# Editing a minibinder against a DUF433 protein

The target was a DUF433 domain-containing protein from a Chloroflexota bacterium, possibly just one domain of it. The binder had 92 residues and three helices. No experiment stands behind these structures or outcomes; all were computed.

Target sequence: MGGPTGHPYIIRNSRMHHGEPTIDGSSITVRTVIERTRLGDTPEQIVEAYPVLTLAQVHDALAYYYDHPGEIEEYIQENREALWRMKQQLDTVVIATLHP

Starting binder: NIYERELEEIAKKQYKAFKKEVKKVRKRLKAYSKEAKKIAKKHIKLYKRLLRIIVEFAKKHGLSLDAVKAMMKKERRRLIRELIKALRKALQ

Modelled complex:
């Protein structure tokens, strides 16, 4: 099968998403495809949301996940934790600025 | 890279949207005094700072653009609510 990841449309770039598996030619990670799928989006709906993508690319991201589920689950958890931490910092700044 | 360019573009659009919303709120409340201008400028500077924090977190942790955009919009709505409260208090 092609490429360094073994999936023709999936690449890694250390400058992007900490080297997360990403759909080549886009900013969309395998993680993002999985997250949207879990929210109920079909591959067609994902392409509608990200028109830069093709169905072949979305399905290749899904295939990557099935080959590497533990890896992607770790990225999902790390992303959730980072979002929570960011929210705490934003709250602190707003309170300090508007309600000193 | 593509992610960073898209991230900056989203932030720029949200900042422009916030400034437009501030103008609409001030018009609706007829809040044109020097004090009202200071309050509005303070909220605009704060939103710009929040956007910078969000962009920095997104780059550091590889946050999805969907999550980033949602957070920027949520903070925009929060700061408009705070702005309305502050302007109404200043008008009393």
């Amino acid at each position: 099968m092609g490429g360094p990841t073994g999936h023709p449309y999936i690449i890694r770039n250390s400058r992007m998403h900490h080297g997360e598996p990403t759909i080549d030619g886009s900013s969309i990670t395998v993680r993002t495809v999985i997250e949207r799928t879990r929210l109920g989006d079909t591959p067609e709906q994902i392409v509608e949301a990200y028109p830069v993508l093709t169905l072949a690319q979305v399905h290749d991201a899904l295939a990557y996940y099935y080959d590497h589920p533990g890896e992607i689950e770790e990225y999902i958890q790390e992303n959730r934790e980072a979002l929570w931490r960011m929210k705490q910092q934003l709250d602190t700044v707003v309170i300090a600025t508007l309600h000193p | 890279n593509i992610y960073e360019r898209e991230l900056e573009e989203i932030a720029k659009k949200q900042y422009k949207a916030f400034k437009k919303e501030v103008k609409k709120v001030r018009k609706r409340l007829k809040a044109y005094s020097k004090e009202a201008k200071k309050i509005a400028k303070k909220h605009i500077k704060l939103y710009k700072r929040l956007l910078r924090i969000i962009v920095e977190f997104a780059k550091k942790h590889g946050l999805s653009l969907d999550a980033v955009k949602a957070m920027m919009k949520k903070e925009r709505r929060r700061l408009i609510r705070e702005l309305i409260k502050a302007l109404r208090k200043a008008l009393q």

The site comprised a target helical stretch from N79 to L98 and a polar patch including H17, H18, E20, S27, R31, R36 and Y50. Each variant was compared with the parent sequence, the best design so far. Edited positions always belong to the binder.

## The polar patch and its flanks

The first variant combined N to S at position 1, D to A at 66 and A to L at 67. N1 had grazed target R15 and M16, D66 had bonded to R36 and Y50, and A67 had touched L83. It was predicted to associate less readily than the parent sequence. No new residue kept a steady contact, and losing the R36 salt bridge probably hurt.

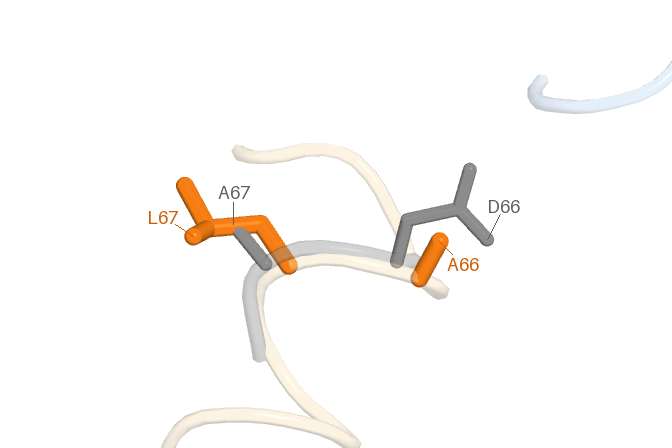
D to A at 66 and A to L at 67, old binder overlaid on the new pose, with old side chains gray, new ones orange and no target residue (otherwise blue) near enough to draw. In every panel, a dashed line is a polar contact in that particular model; the discussion ignores those that don't recur across predictions.

Next came L to F at position 65, D to A at 66 and R to H at 78. L65 had brushed target S27, while D66 and R78 had paired with R36 and D91. These edits weakened the predicted interaction. F65 rested on S27, apparently too little compensation for the lost salt bridges.

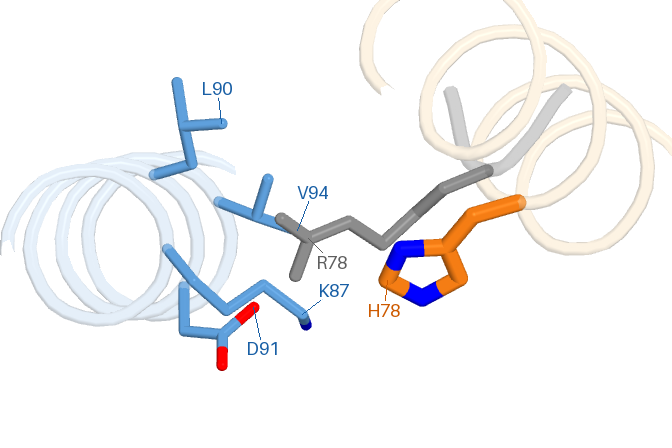
R to H at 78, with target K87, L90, D91 and V94.

I to W at position 54, H to S at 61 and S to V at 64 replaced residues that had touched target M86 and L90, A82, and, lightly, R31, T32 and N79, respectively. The modelled variant looked like a far worse binder. W54 reached L83 and S61 bonded to R31 and N79, but binder helix 1 lost contacts, suggesting a shifted pose.

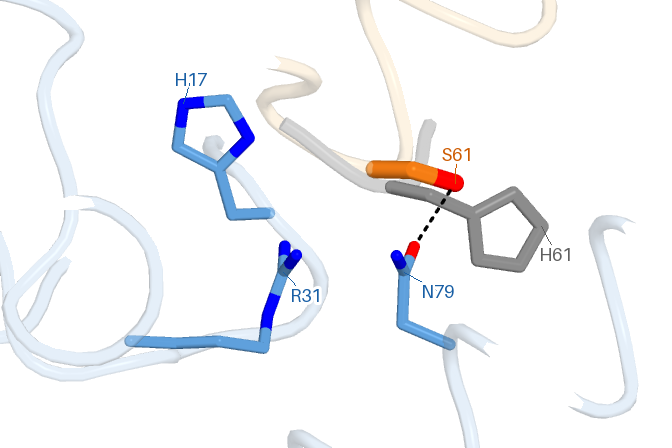
H to S at 61, old binder overlaid on the new pose, with target H17, R31 and N79.

Another variant carried Y to E at position 3, E to M at 6 and I to A at 53. Y3 had covered target M16, H17 and S27, E6 had hydrogen-bonded to S27, and I53 had met Q89 and L90. The predicted effect was detrimental. E3 kept only S27, M6 disengaged and A53 hardly reached the target, so reduced packing plausibly contributed.

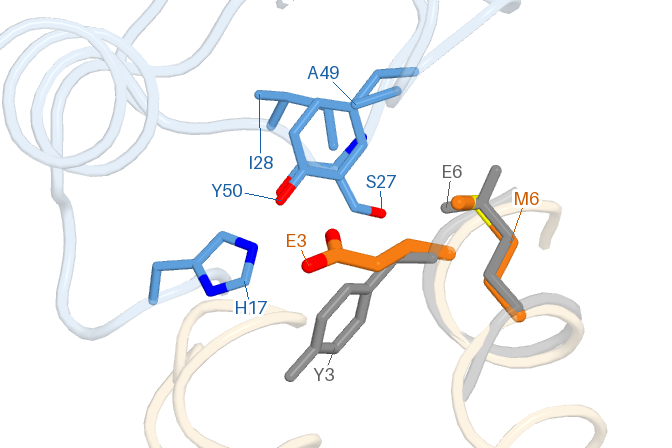
Y to E at 3 and E to M at 6, old binder overlaid on the new pose, with target H17, S27 and Y50.

## The loop between binder helices 2 and 3

I to L at position 2 came with G to N at 62 and L to F at 63. I2 had touched target G25 and S26, the G62 backbone had bonded to H17 and R31, and L63 had met L83 and M86. Afterwards, the binder was expected to bind tighter, and this became the parent sequence. L2 kept S26, N62 added side-chain hydrogen bonds to H17 and E20, and F63 spread across N79, A82, L83 and M86. The loop probably gripped both parts of the site better, though no edit was isolated.

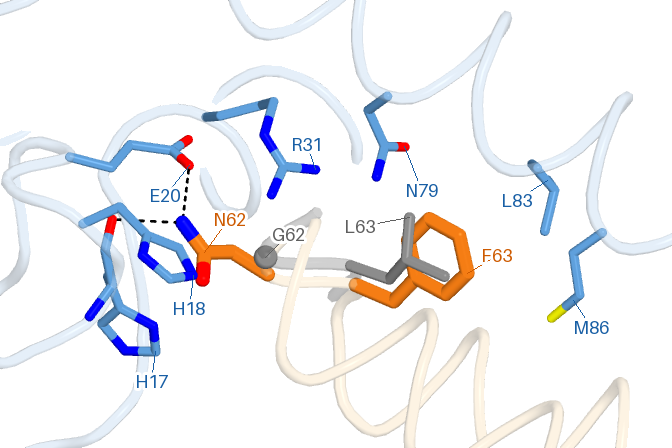
G to N at 62 and L to F at 63, with target H17, E20, R31, N79, L83 and M86.

N to L at position 1, F to P at 57 and F to H at 63 followed. N1 had touched target M16, F57 had lain on R85 and M86, and F63 had covered N79 through M86. This variant was predicted to associate far less readily. H63 bonded to N79 but lost A82 and M86, while P57 lost R85 and may have distorted its helix.

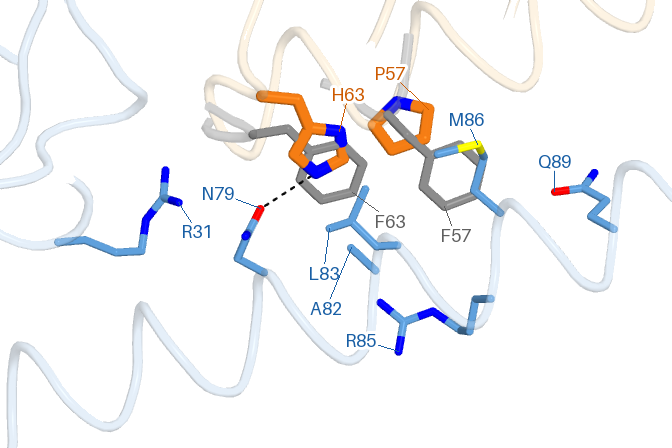
F to P at 57 and F to H at 63, with target N79, A82, L83, R85 and M86.

## Along the target helix

L to F at position 46, R to K at 78 and L to M at 79 altered residues that had engaged target T97 and L98, D91 and V94, and V94, respectively. Together they weakened the computed interaction. F46 spread further, but binder K42 lost T97 and K78 lost the salt bridge, which may have outweighed that gain.

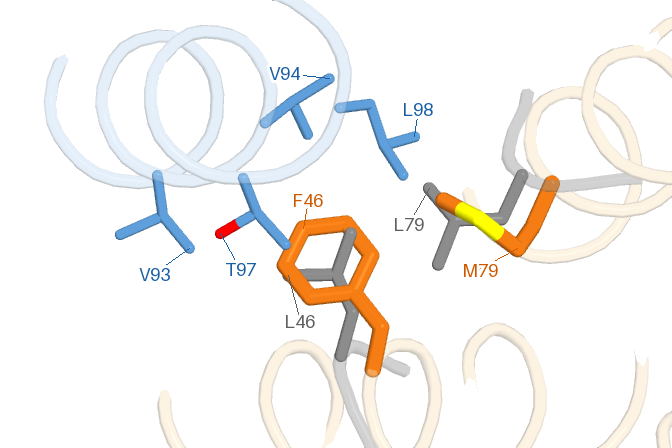
L to F at 46 and L to M at 79, with target V93, V94, T97 and L98.

The next edits were R to G at position 49, F to R at 57 and L to R at 79. R49 had touched target V93, F57 had covered R85 and M86, and L79 had met V94. In prediction, this looked like a worse binder. R57 bonded to Q89, but G49 made no steady contact and R79 put charge against a valine, probably a poor match.

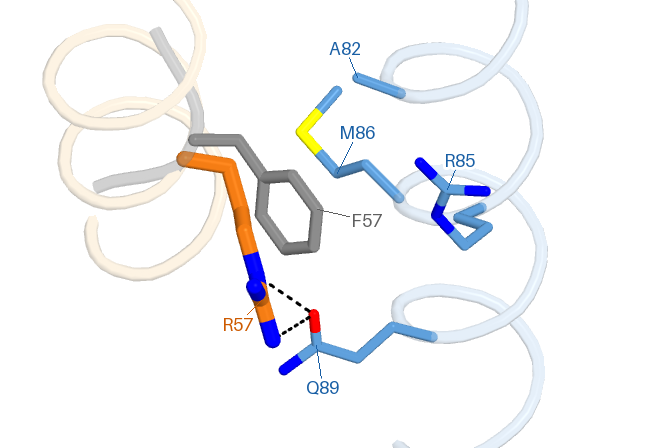
F to R at 57, with target A82, R85, M86 and Q89.

I to W at position 53, N to Y at 62 and D to V at 66 replaced a contact with target L90 and the side chains bonding to H17, E20, R36 and Y50. The predicted effect was strongly detrimental. W53 gained Q89 and V93, but Y62 and V66 lost those polar bonds, which extra bulk apparently could not replace.

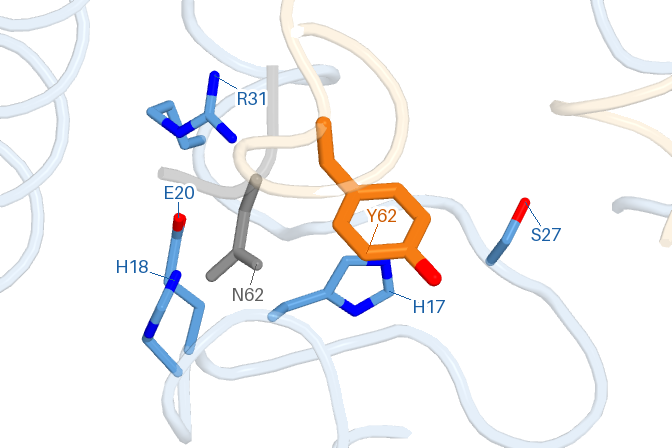
N to Y at 62, with target H17, H18, E20 and R31.

L to Y at position 50 joined F to M at 63 and L to Q at 65. L50 had sat on target L90, V93 and V94, F63 had spanned N79 through M86, and L65 had grazed S27. The binder was then expected to bind far more loosely. Y50 kept the leucine's partners and Q65 bonded to S27, but M63 lost N79 and A82, perhaps lacking the ring's breadth.

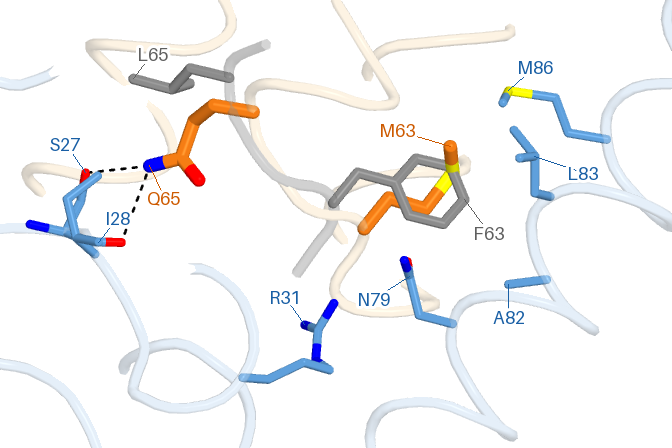
F to M at 63 and L to Q at 65, with target S27, N79, A82, L83 and M86.

R to I at position 49, I to H at 53 and F to M at 57 changed residues touching target V93, L90, and R85 and M86, respectively. The variant was predicted to associate about as readily as the parent sequence, which was retained. H53 added a hydrogen bond to Q89, possibly offsetting lighter packing by I49 and M57.

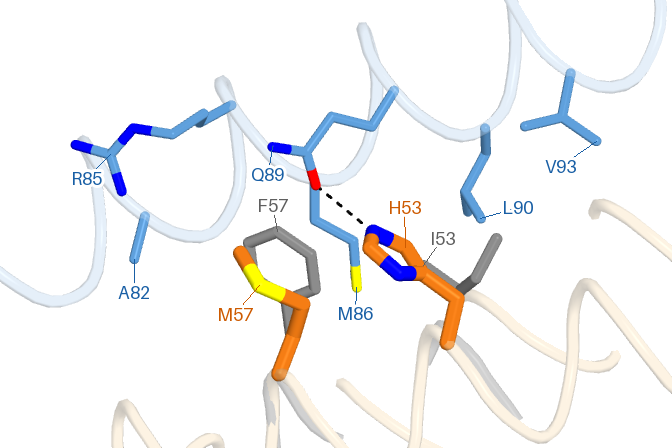
I to H at 53 and F to M at 57, with target R85, M86, Q89 and L90.

L to F at position 50, F to N at 63 and R to E at 78 came next. L50 had covered target L90, V93 and V94, F63 the N79 to M86 surface, and R78 had paired with D91. They greatly weakened the predicted interaction. F50 kept those contacts, but N63 only hydrogen-bonded to N79 and E78 lost D91; lost packing and reversed charge probably both mattered.

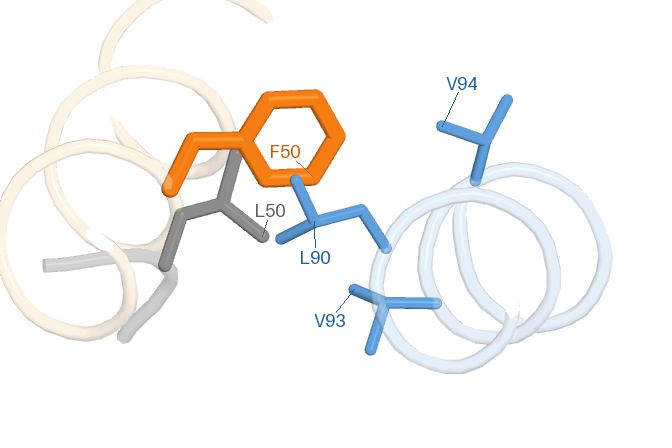
L to F at 50, with target L90, V93 and V94.

## Helix 3 and the neighboring loop

F to H at position 57 and F to M at 63 accompanied E to A at 75. Both rings had rested on target M86, and E75 had touched L90 near the like-charged D91. The modelled variant looked like a far worse binder. H57 bonded to the A82 backbone, but M63 made only glancing contact and A75 none that lasted, suggesting too little packing.

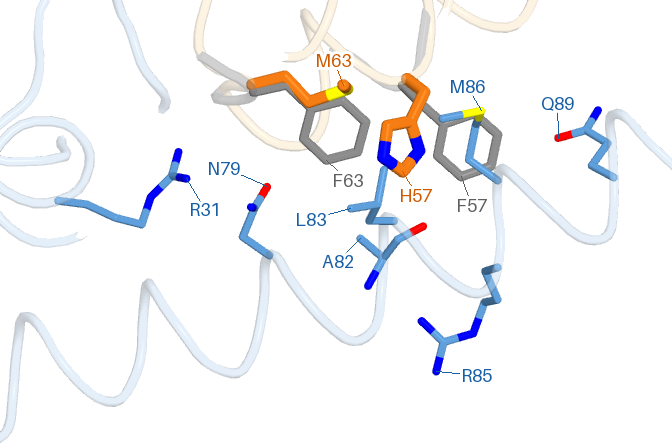
F to H at 57 and F to M at 63, with target A82, L83, R85 and M86.

K to G at position 30, K to R at 69 and E to M at 75 followed. Neither lysine had steadily touched the target, while E75 had lain against L90, near D91. The predicted effect was favorable, and this became the parent sequence. M75 kept L90 without the charge repulsion, and binder M71 regained L90. That is a plausible explanation, though G30 and R69, still without steady contacts, may have acted indirectly.

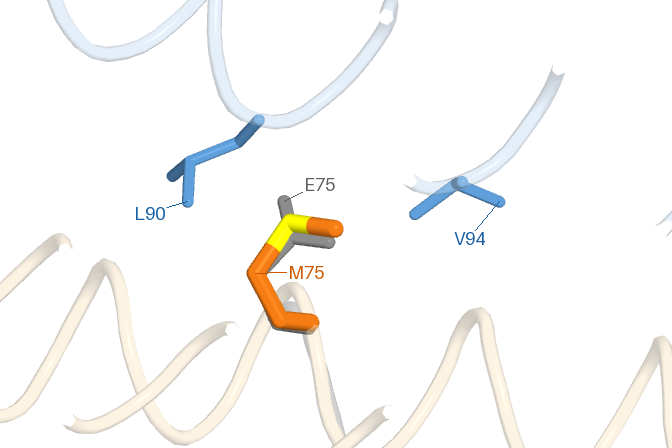
E to M at 75, with target L90 and V94.

R to L at position 49, F to Y at 63 and M to L at 75 replaced residues on target V93, N79 through M86, and L90, respectively. Afterwards, the binder was expected to bind far more loosely. Y63 bonded to the A82 and L83 backbone, L49 only skimmed V93, and L75 lost L90. The added hydroxyl may have fitted poorly despite its bonds.

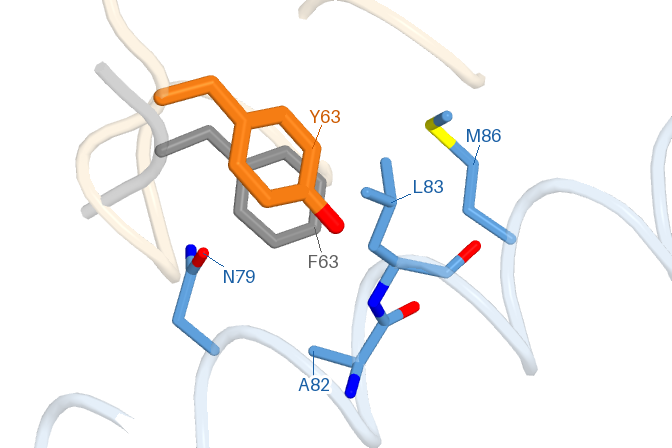
F to Y at 63, with target N79, A82, L83 and M86.

Y to F at position 3 and F to Y at 57 came with D to T at 66. Y3 had touched target H17 and S27, F57 had met R85, M86 and Q89, and D66 had bonded to R36 and Y50. The variant was predicted to associate far less readily. All kept their partners, but T66 offered R36 only a neutral hydrogen bond, making the lost charge a likely contributor.

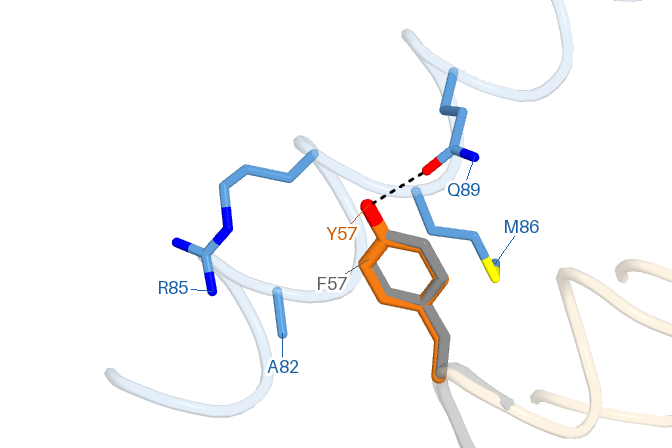
F to Y at 57, with target A82, R85, M86 and Q89.

Y to N at position 3, I to M at 54 and N to H at 62 altered residues engaging target H17 and S27, M86 and L90, and H17, E20 and R31, respectively. They greatly weakened the computed interaction. M54 kept its partners, but N3 lost H17 and H62 traded E20 for H18, probably loosening the hold on the polar patch.

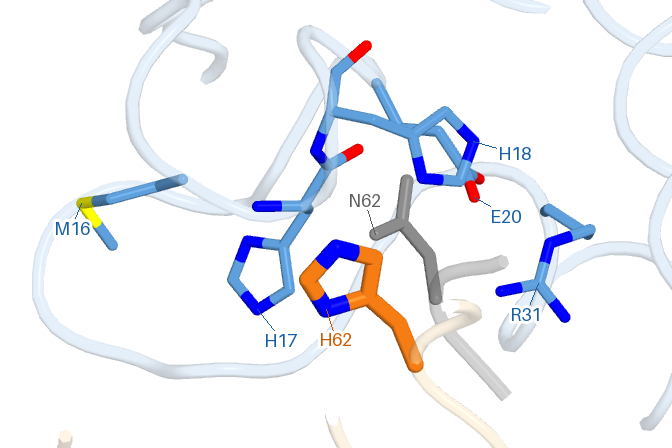
N to H at 62, with target H17, H18, E20 and R31.

## What this target wants

The best design carried L2, G30, N62, F63, R69 and M75. It was predicted to bind far better than the start, with a confidently modelled interface.

Final binder: NLYERELEEIAKKQYKAFKKEVKKVRKRLGAYSKEAKKIAKKHIKLYKRLLRIIVEFAKKHNFSLDAVRAMMKKMRRRLIRELIKALRKALQ

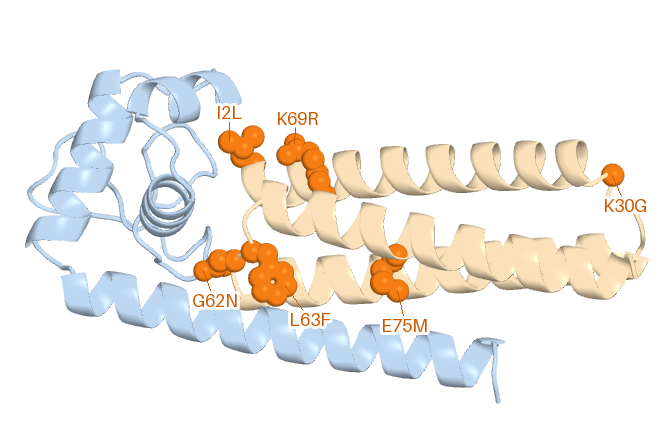
The final complex, target pale blue and binder pale orange, with side chains differing from the start as orange spheres.

Because edits came in groups, individual preferences remain inferences. The predictions favored nonpolar binder side chains along the target helix: L46, L50, I54, M71, M75 and L79 against M86, L90, V94 and L98. They favored phenylalanine at 63, spanning N79, A82, L83 and M86, and a small polar asparagine at 62 for H17 and E20. They also favored keeping Y3 on H17, and D66 and R78 opposite target R36 and D91. Positions 49, 53 and 57 tolerated one combined change.

The predictions argued against removing those salt bridges, placing an acid near D91, or replacing N62 or F63, even with similar residues. Extra bulk or new hydrogen bonds did not appear to compensate when these anchors were lost.